The target was Ribonuclease HI, with the sequence: MPVVECDIQTARAALADAGASFSDGNSEHELWHADLGDAHAVAYADKLVVQGGSPTDITAVVQPDRGGRVHAYFDGASRGNPGPAAVGWVLVSGDGGIVAEGGDTIGRATNNQAEYDALIAALEAAADFGFDDIELRGDSQLVEKQLTGAWDTNDPDLRRKRVRARELLTGFDDWSITHVPRATNERADALANEALDDA

The starting nanobody, numbered sequentially along its chain, was: QVQLVESGGGLVQAGGSLRLSCAASGSLRNEFVVGWYRQAPGKQREVVATSLSRRVINYADSVKGRFTISRDNDKNTVDLQMNNLKPEDTADYYCRAGKDTDPDDPGDYWGQGTQVTVSS

Structure prediction before any mutation:
Amino acid sequence: MPVVECDIQTARAALADAGASFSDGNSEHELWHADLGDAHAVAYADKLVVQGGSPTDITAVVQPDRGGRVHAYFDGASRGNPGPAAVGWVLVSGDGGIVAEGGDTIGRATNNQAEYDALIAALEAAADFGFDDIELRGDSQLVEKQLTGAWDTNDPDLRRKRVRARELLTGFDDWSITHVPRATNERADALANEALDDA
Amino acid sequence: QVQLVESGGGLVQAGGSLRLSCAASGSLRNEFVVGWYRQAPGKQREVVATSLSRRVINYADSVKGRFTISRDNDKNTVDLQMNNLKPEDTADYYCRAGKDTDPDDPGDYWGQGTQVTVSS
Repeated sequence: MPVVECDIQTARAALADAGASFSDGNSEHELWHADLGDAHAVAYADKLVVQGGSPTDITAVVQPDRGGRVHAYFDGASRGNPGPAAVGWVLVSGDGGIVAEGGDTIGRATNNQAEYDALIAALEAAADFGFDDIELRGDSQLVEKQLTGAWDTNDPDLRRKRVRARELLTGFDDWSITHVPRATNERADALANEALDDA
Repeated sequence: QVQLVESGGGLVQAGGSLRLSCAASGSLRNEFVVGWYRQAPGKQREVVATSLSRRVINYADSVKGRFTISRDNDKNTVDLQMNNLKPEDTADYYCRAGKDTDPDDPGDYWGQGTQVTVSS
């Protein structure tokens, strides 16, 4: 469930131009709701919470082509190997601001599957913003080494996920991946664990 | 469909340099892992260099520091700059474009090869 940081008046205008339908907020903290395609947005003072089967139907409309570089932090959490699992991700622009963040459960997965699914979730979220370059940041050595080709990927399921991740990367002019310490990845980790706790 | 054509091979003395170029008939943008492979007589084909992006590049240990791969997505070319060449670099050099780093995938495109001979 993506949370997009944005100027709410600009976002509303963009959604209206795209043909969204609007309704009143359900509480005093909700400014308005919008529906477009298979997506539903709840507007707050400085962000949209986007829901539905295809959140991209709204996120692609409200975030104009940004250009430049994005830093995408991702983390997979699994309670068991395999066990109940979730992903968390944070997109940070080149000037240091959070562009968007999210977390979601993914059913049962191994630790490595959850890390790859987090990578994929971060890439899917980033694809709508029109950045030129992406810097991937995670705390999985296996994902880093397999994605860069430094290690072979012999597990068929992880190989399918690696292929999917590389397909998404074709949308950028350039990319890299850097292993970061767990302490540097705390926000993505928290989002993954919050998704599991709330399920 | 992509066709790959290598050029730039030839005879060079040890210590010299050559630049190989691989021209593609279709787009080589970030859709492909591109690379150079080589095969010496009587030996198996081996990886020389691969590029997954302009910054994500792998080299065989035997060529690190001497060879540089580069890709130009506007010209649809993949070049291999080979410096400080040694007789053991003598081989047929092949350009590859694939969706994966594994060279056995069915969707791989290969060039016809270009011969490099390094004399002592």

Nothing was measured in the laboratory; every structure and outcome here is a computational prediction.

The first design carried T101A. The binder's Thr101, in CDR3, only grazed the target's helical residues Arg162 and Arg166. The edit was judged a loser for predicted binding. No reliable pose emerged, and such light contacts did not explain the loss, although the threonine may have helped to shape the loop. The starting design was retained.

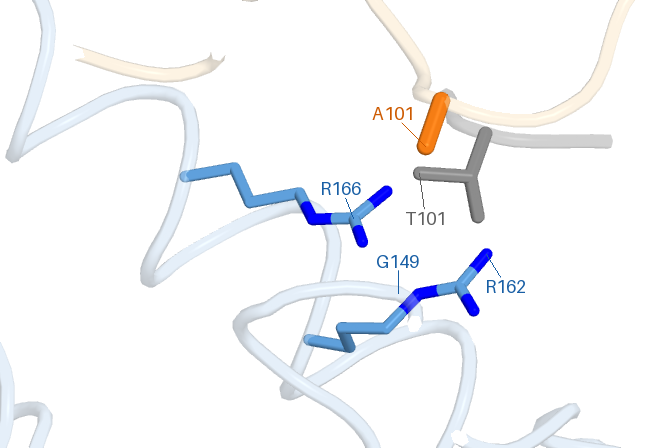
T101A near target Gly149, Arg162 and Arg166, with the old side chain in gray, the new one in orange and target residues in blue. Dashes in these pictures mark polar contacts in a single prediction; only those that persist from model to model count as bonds in the text.

D100K altered the neighboring CDR3 residue, Asp100, which formed salt bridges with the target's Arg162 and Arg166. The predicted verdict was a large loss. The variant could not be placed with confidence, probably because the charge reversal replaced attraction to these arginines with repulsion.

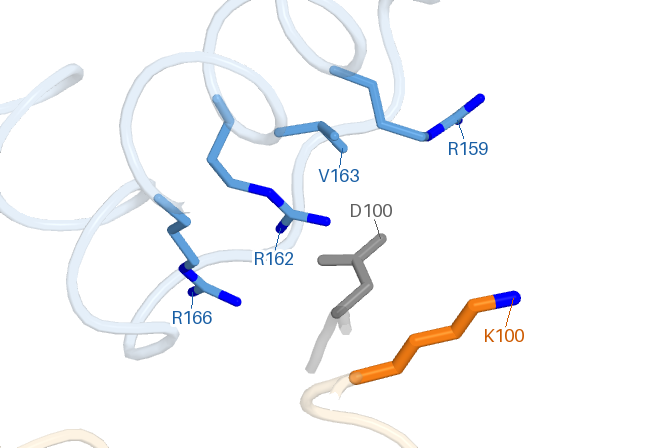
D100K near target Arg159, Arg162, Val163 and Arg166.

R29I/R54Q/T101F involved all three binder loops. Arg29 in CDR1 brushed the target's Asp173, Arg54 in CDR2 lay against target Asp174 and made a backbone hydrogen bond to it, and Thr101 lightly touched the two helical arginines. With these edits, predicted recognition of the target deteriorated sharply, and the binding mode became uncertain. Removing positive charge beside two target aspartates could have contributed, as could the bulky phenylalanine, but the effects were not separable.

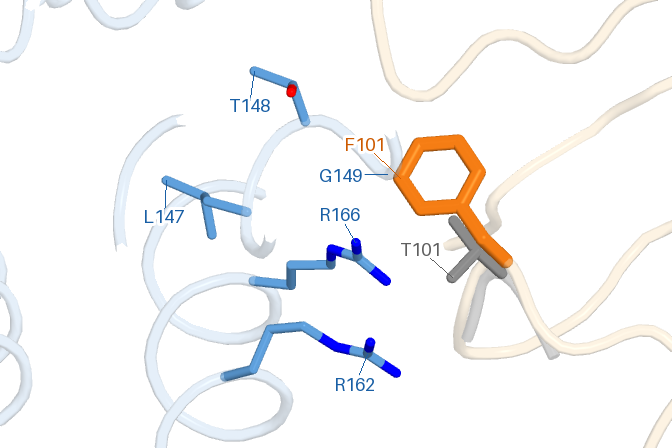
T101F, laid onto the earlier design's pose, near target Leu147, Thr148, Gly149, Arg162 and Arg166.

I57L/D102N/D108S changed Ile57 in CDR2 and Asp102 and Asp108 in CDR3, none of which was in sustained contact with the target. The variant was predicted to outperform the best design so far, and all three edits were carried forward. The new residues also made no lasting contact, but the interface shifted. The binder's Thr101 now packed against target Gly149, while its Val56 and Asn58 lost their contacts with target Thr148, and its Asp100 lost the salt bridge to Arg166. An indirect effect on loop conformation was plausible, though no single edit could be credited.

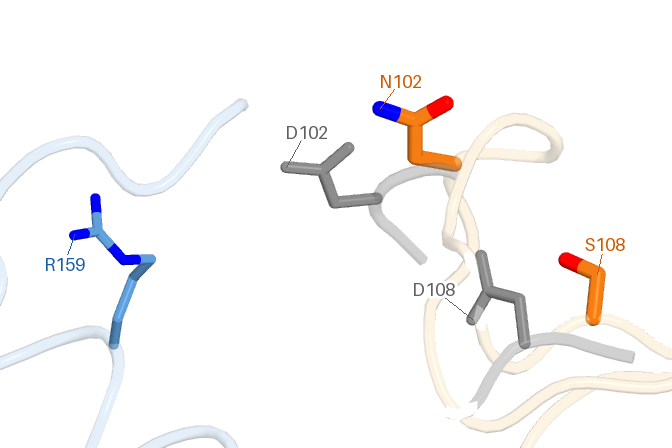
D102N and D108S, shown with target Arg159.

L52I followed on this new background. Leu52 in CDR2 rested against the target's Thr148 and Trp175 and made a backbone hydrogen bond to Trp175, a strand residue. Engineered into the best design so far, the edit greatly loosened predicted binding and left no dependable pose. Isoleucine is as large and about as hydrophobic as leucine but branches closer to the backbone, which suggested that the site was sensitive to shape.

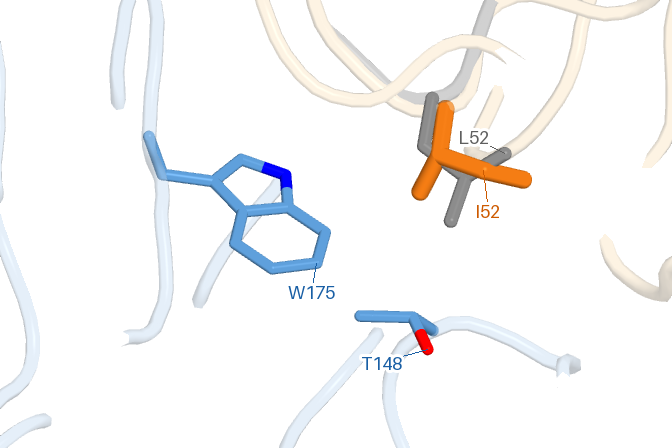
L52I near target Thr148 and Trp175.

F32Y added a hydroxyl to Phe32 in CDR1, whose ring packed against the target's Arg166 and Trp175. All told, the variant was predicted to bind more weakly. Tyr32 held no consistent contact with the target. The binder's Asn30 gained hydrogen bonds to the backbone of target Phe172 and Asp173, and its Arg54 gained a salt bridge to Asp174. However, binder Leu52 lost its hydrogen bond to Trp175, Arg55 its packing against Asp174, and Thr101 its packing against Gly149. The site appeared to accommodate a polar group poorly, and the new polar contacts elsewhere evidently did not compensate.

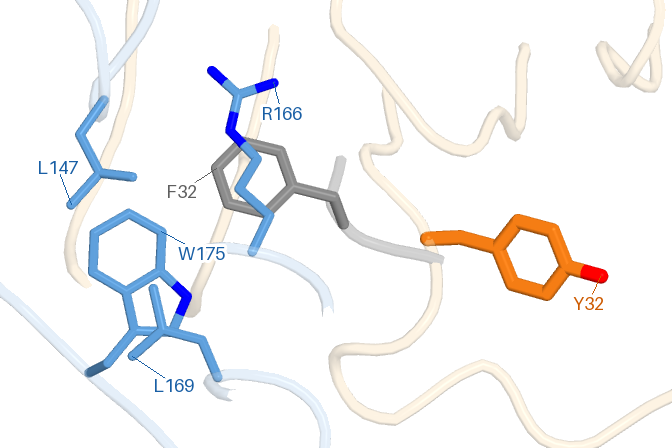
F32Y near target Leu147, Arg166, Leu169 and Trp175.

L52Y placed an aromatic ring where the binder's Leu52 met target Thr148 and Trp175. It was rated a heavy loser for predicted binding, with no well-defined complex. Taken with L52I, this suggested a close fit around leucine that tolerated neither different branching nor a larger, more polar side chain.

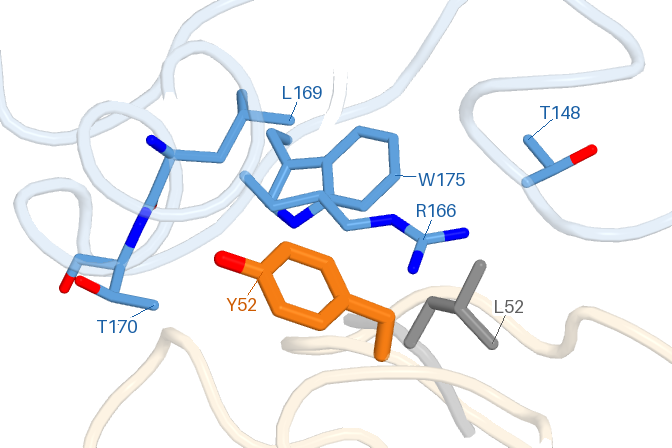
L52Y, laid onto the earlier design's pose, near target Thr148, Arg166, Leu169, Thr170 and Trp175.

K99H replaced Lys99 in CDR3, which made only marginal contact with the target's Arg166. The computed verdict was a large loss, and the position of the binder was unresolved. The contacts offered no explanation; the lysine may have supported the loop that presented Asp100.

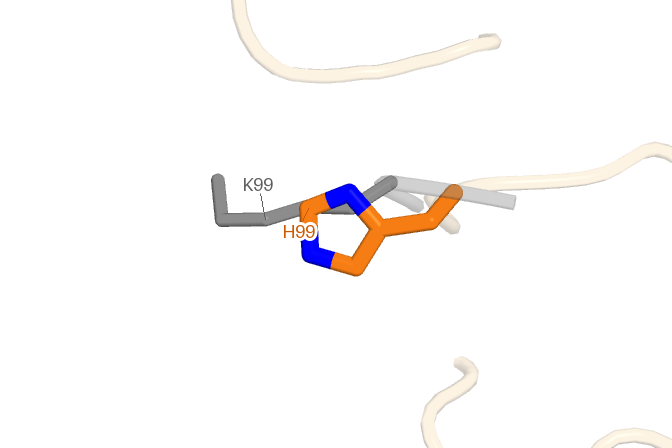
K99H, laid onto the earlier design's pose, with no target residue close enough to be drawn.

S53V/R55Q/D100E changed three polar interface residues of the binder. Ser53 in CDR2 hydrogen-bonded to target Asp174 and to the backbone of Trp175, against which it also packed. Arg55, also in CDR2, sat near the target's like-charged Arg69, formed salt bridges with the strand residues Glu135 and Asp174, and had packing and a backbone hydrogen bond with Asp174. Asp100 paired with target Arg162. Predicted recognition deteriorated severely when the three were replaced, and no trustworthy pose remained. Loss of the serine hydroxyl, loss of the arginine charge and lengthening of the acid were all possible causes.

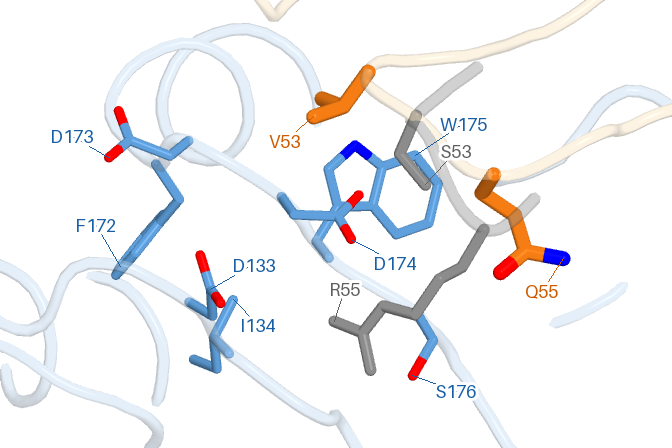
R55Q and S53V, laid onto the earlier design's pose, near target residues including Asp174, Trp175 and Ser176.

L52I/R54Q/R55F was confined to CDR2, where Leu52 contacted target Thr148 and Trp175, Arg54 contacted Asp174, and Arg55 bridged Glu135 and Asp174. The best design so far was predicted to remain the better binder by a wide margin. The variant had no settled binding mode. Because L52I had been very damaging alone, the result said little about the two arginine replacements.

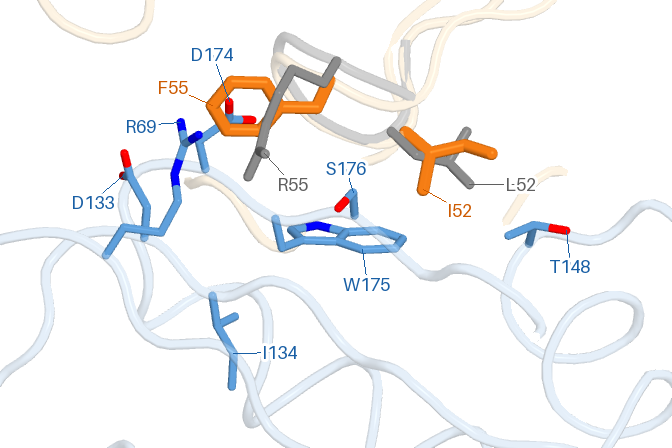
R55F and L52I, laid onto the earlier design's pose, near target residues including Arg69, Thr148, Asp174 and Trp175.

P103E replaced Pro103, a CDR3 residue with no persistent target contact. Introduced into the best design so far, it tightened predicted binding and was carried forward. Glu103 likewise stayed clear of the target, so direct contacts did not account for the gain. Releasing the proline's backbone constraint may have let the loop settle more favorably, or the acid may have suited the nearby arginine-bearing target helix at long range.

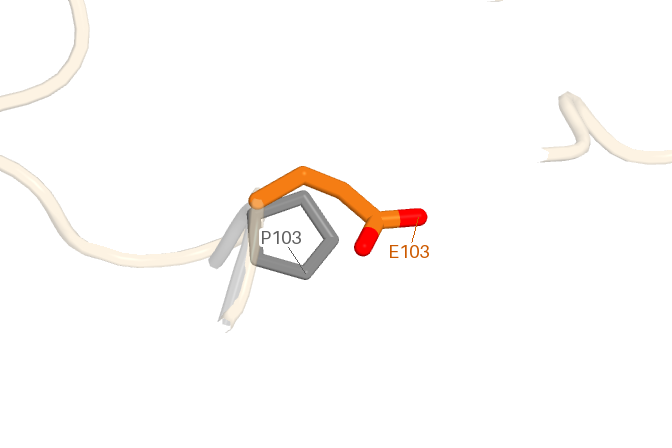
P103E, with no target residue close enough to be drawn.

R55E reversed the charge of the binder's Arg55, which packed against and formed salt bridges with target Glu135 and Asp174 while lying close to target Arg69. Overall, the variant was expected to bind far more weakly. Glu55 did form a salt bridge with Arg69, and it kept the packing and backbone hydrogen bond with Asp174. It gave up both original salt bridges, however, and put negative charge beside Asp174. Pairing with the two acids apparently mattered more than relieving the repulsion from Arg69.

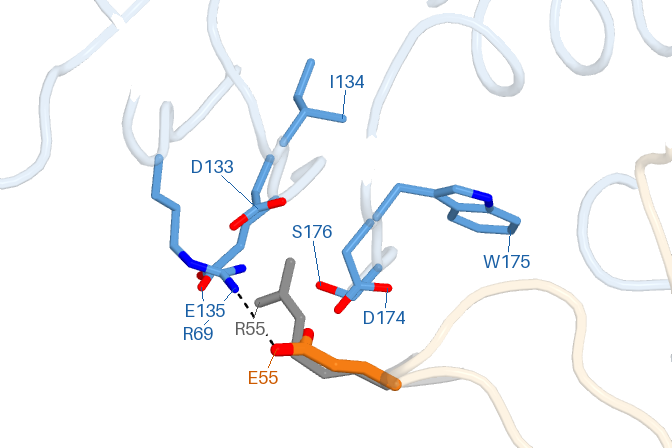
R55E near target residues including Arg69, Glu135 and Asp174.

E31L changed Glu31 in CDR1, which just reached the target's helical Thr170. The edit was judged a winner for predicted binding and was carried forward. Leu31 touched Thr170 just as lightly, so no new contact explained the improvement. Removing a negative charge near the target's Asp173 and Asp174 may have helped.

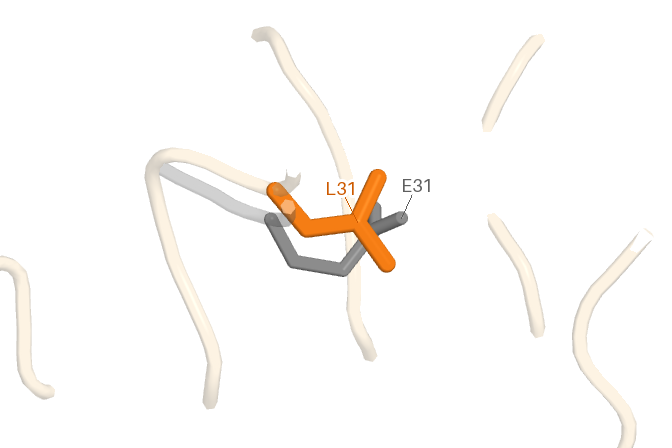
E31L, with no target residue close enough to be drawn.

R29Q/L31I/S53Y was made on that design. The binder's Arg29 by then formed a salt bridge with Asp173 in a target loop, Leu31 skimmed target Thr170, and Ser53 retained its hydrogen bonds to target Asp174 and Trp175. The predicted verdict was a large loss, with no credible pose. Glutamine could not supply the salt bridge, and tyrosine may have been too large for the serine's place against the strand, but none of the edits was tested alone.

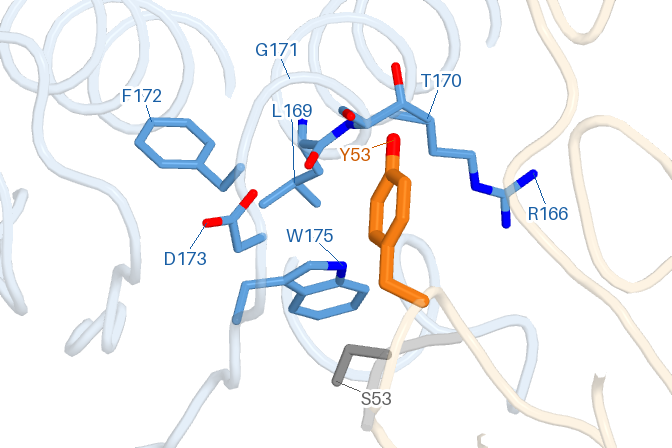
S53Y, laid onto the earlier design's pose, near target residues including Phe172, Asp173 and Trp175.

F32I/S53R/R55I altered three binder residues: Phe32, which lay against target Arg166 and Trp175; Ser53, which hydrogen-bonded to Asp174 and Trp175; and Arg55, which paired with Glu135 and Asp174. With these edits, modelled recognition fell steeply, and the complex could not be reliably defined. The combination removed an aromatic ring, a compact hydrogen-bonding group and a charged partner for the acids, any of which might have been responsible.

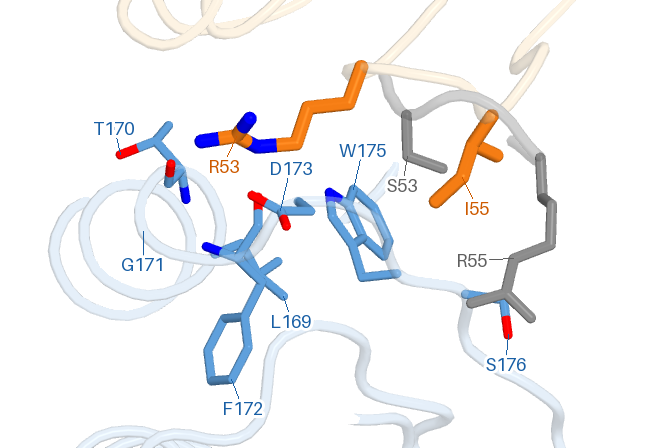
R55I and S53R, laid onto the earlier design's pose, near target residues including Asp173, Trp175 and Ser176.

R55K kept a positive charge where the binder's Arg55 engaged target Glu135 and Asp174. The best design so far was predicted to be much the stronger binder. Lys55 remained near Arg69, kept the salt bridge to Glu135 and packed against Asp174 and Ser176, but it formed no salt bridge with Asp174. Together with R55E, this suggested that charge alone was insufficient and that arginine's broad guanidinium group was needed to span both acids.

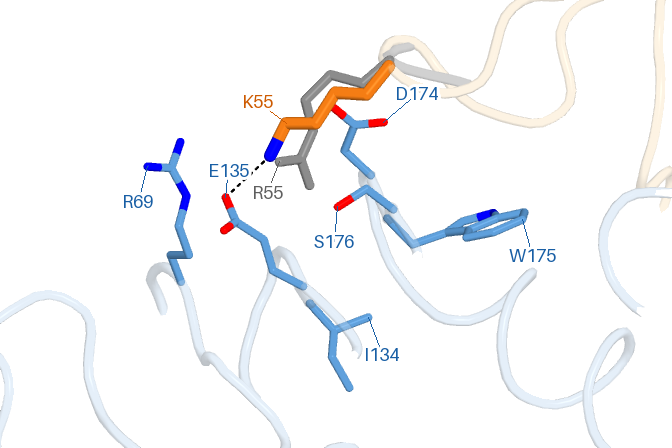
R55K near target residues including Arg69, Glu135, Asp174 and Ser176.

F32E substituted an acid for the binder's Phe32, which packed against target Arg166 and Trp175. Built into the best design so far, it greatly loosened predicted binding. Glu32 packed against Arg166 without forming a salt bridge and hydrogen-bonded to the backbone of target Glu167, but it no longer contacted Trp175. The binder's Val56 and Asn58 regained their contacts with target Thr148, while its Arg55 and Thr101 lost their packing against Asp174 and Gly149. As with F32Y, the likely cost was the loss of a nonpolar ring against the tryptophan.

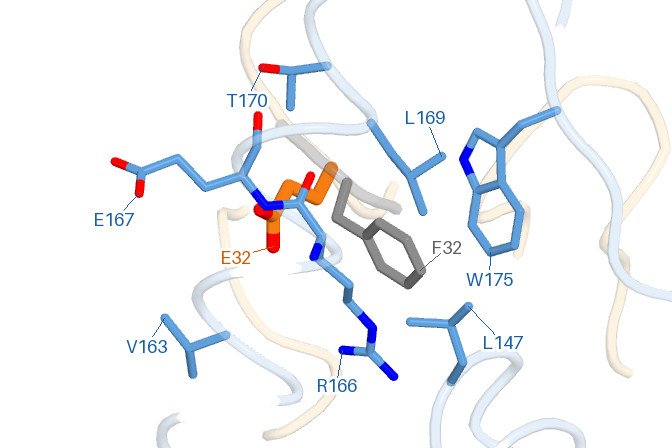
F32E near target residues including Arg166, Glu167 and Trp175.

The best design overall carried E31L/I57L/D102N/P103E/D108S. It was predicted to bind far better than the starting design, with a confidently modelled interface, and its sequence was: QVQLVESGGGLVQAGGSLRLSCAASGSLRNLFVVGWYRQAPGKQREVVATSLSRRVLNYADSVKGRFTISRDNDKNTVDLQMNNLKPEDTADYYCRAGKDTNEDDPGSYWGQGTQVTVSS

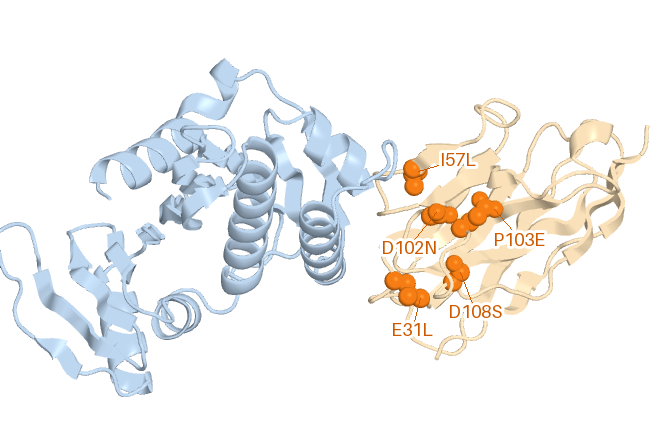
The final complex, with the target in pale blue, the binder in pale orange and the side chains that differ from the start as orange spheres.

The predictions favored a binder centered on the target strand from Asp174 to Ser176. Target Trp175 was best served by nonpolar side chains of specific shape, namely the binder's Phe32, which also met Arg166, and Leu52, which also met Thr148, with Val56 lying against Trp175 and Ser176. The binder's small Ser53 and the backbones of Leu52 and Arg54 supplied hydrogen bonds to this strand, although Ser53 and Arg54 were changed only alongside other residues. Around this core, the preferred design paired arginine at binder position 55 with target Glu135 and Asp174, Arg29 with Asp173, and the acidic Asp100 with Arg162, while Thr101 packed against Gly149.

The predictions disfavored polar replacements at binder position 32, altered branching or added bulk at 52, charge reversal at 55 or 100, and even lysine at 55. Histidine at 99 and alanine at 101 were also unfavorable, despite the light contacts of the residues they replaced. All the predicted gains came from positions with little or no direct target contact, which favored keeping the core intact and varying the loop residues around it.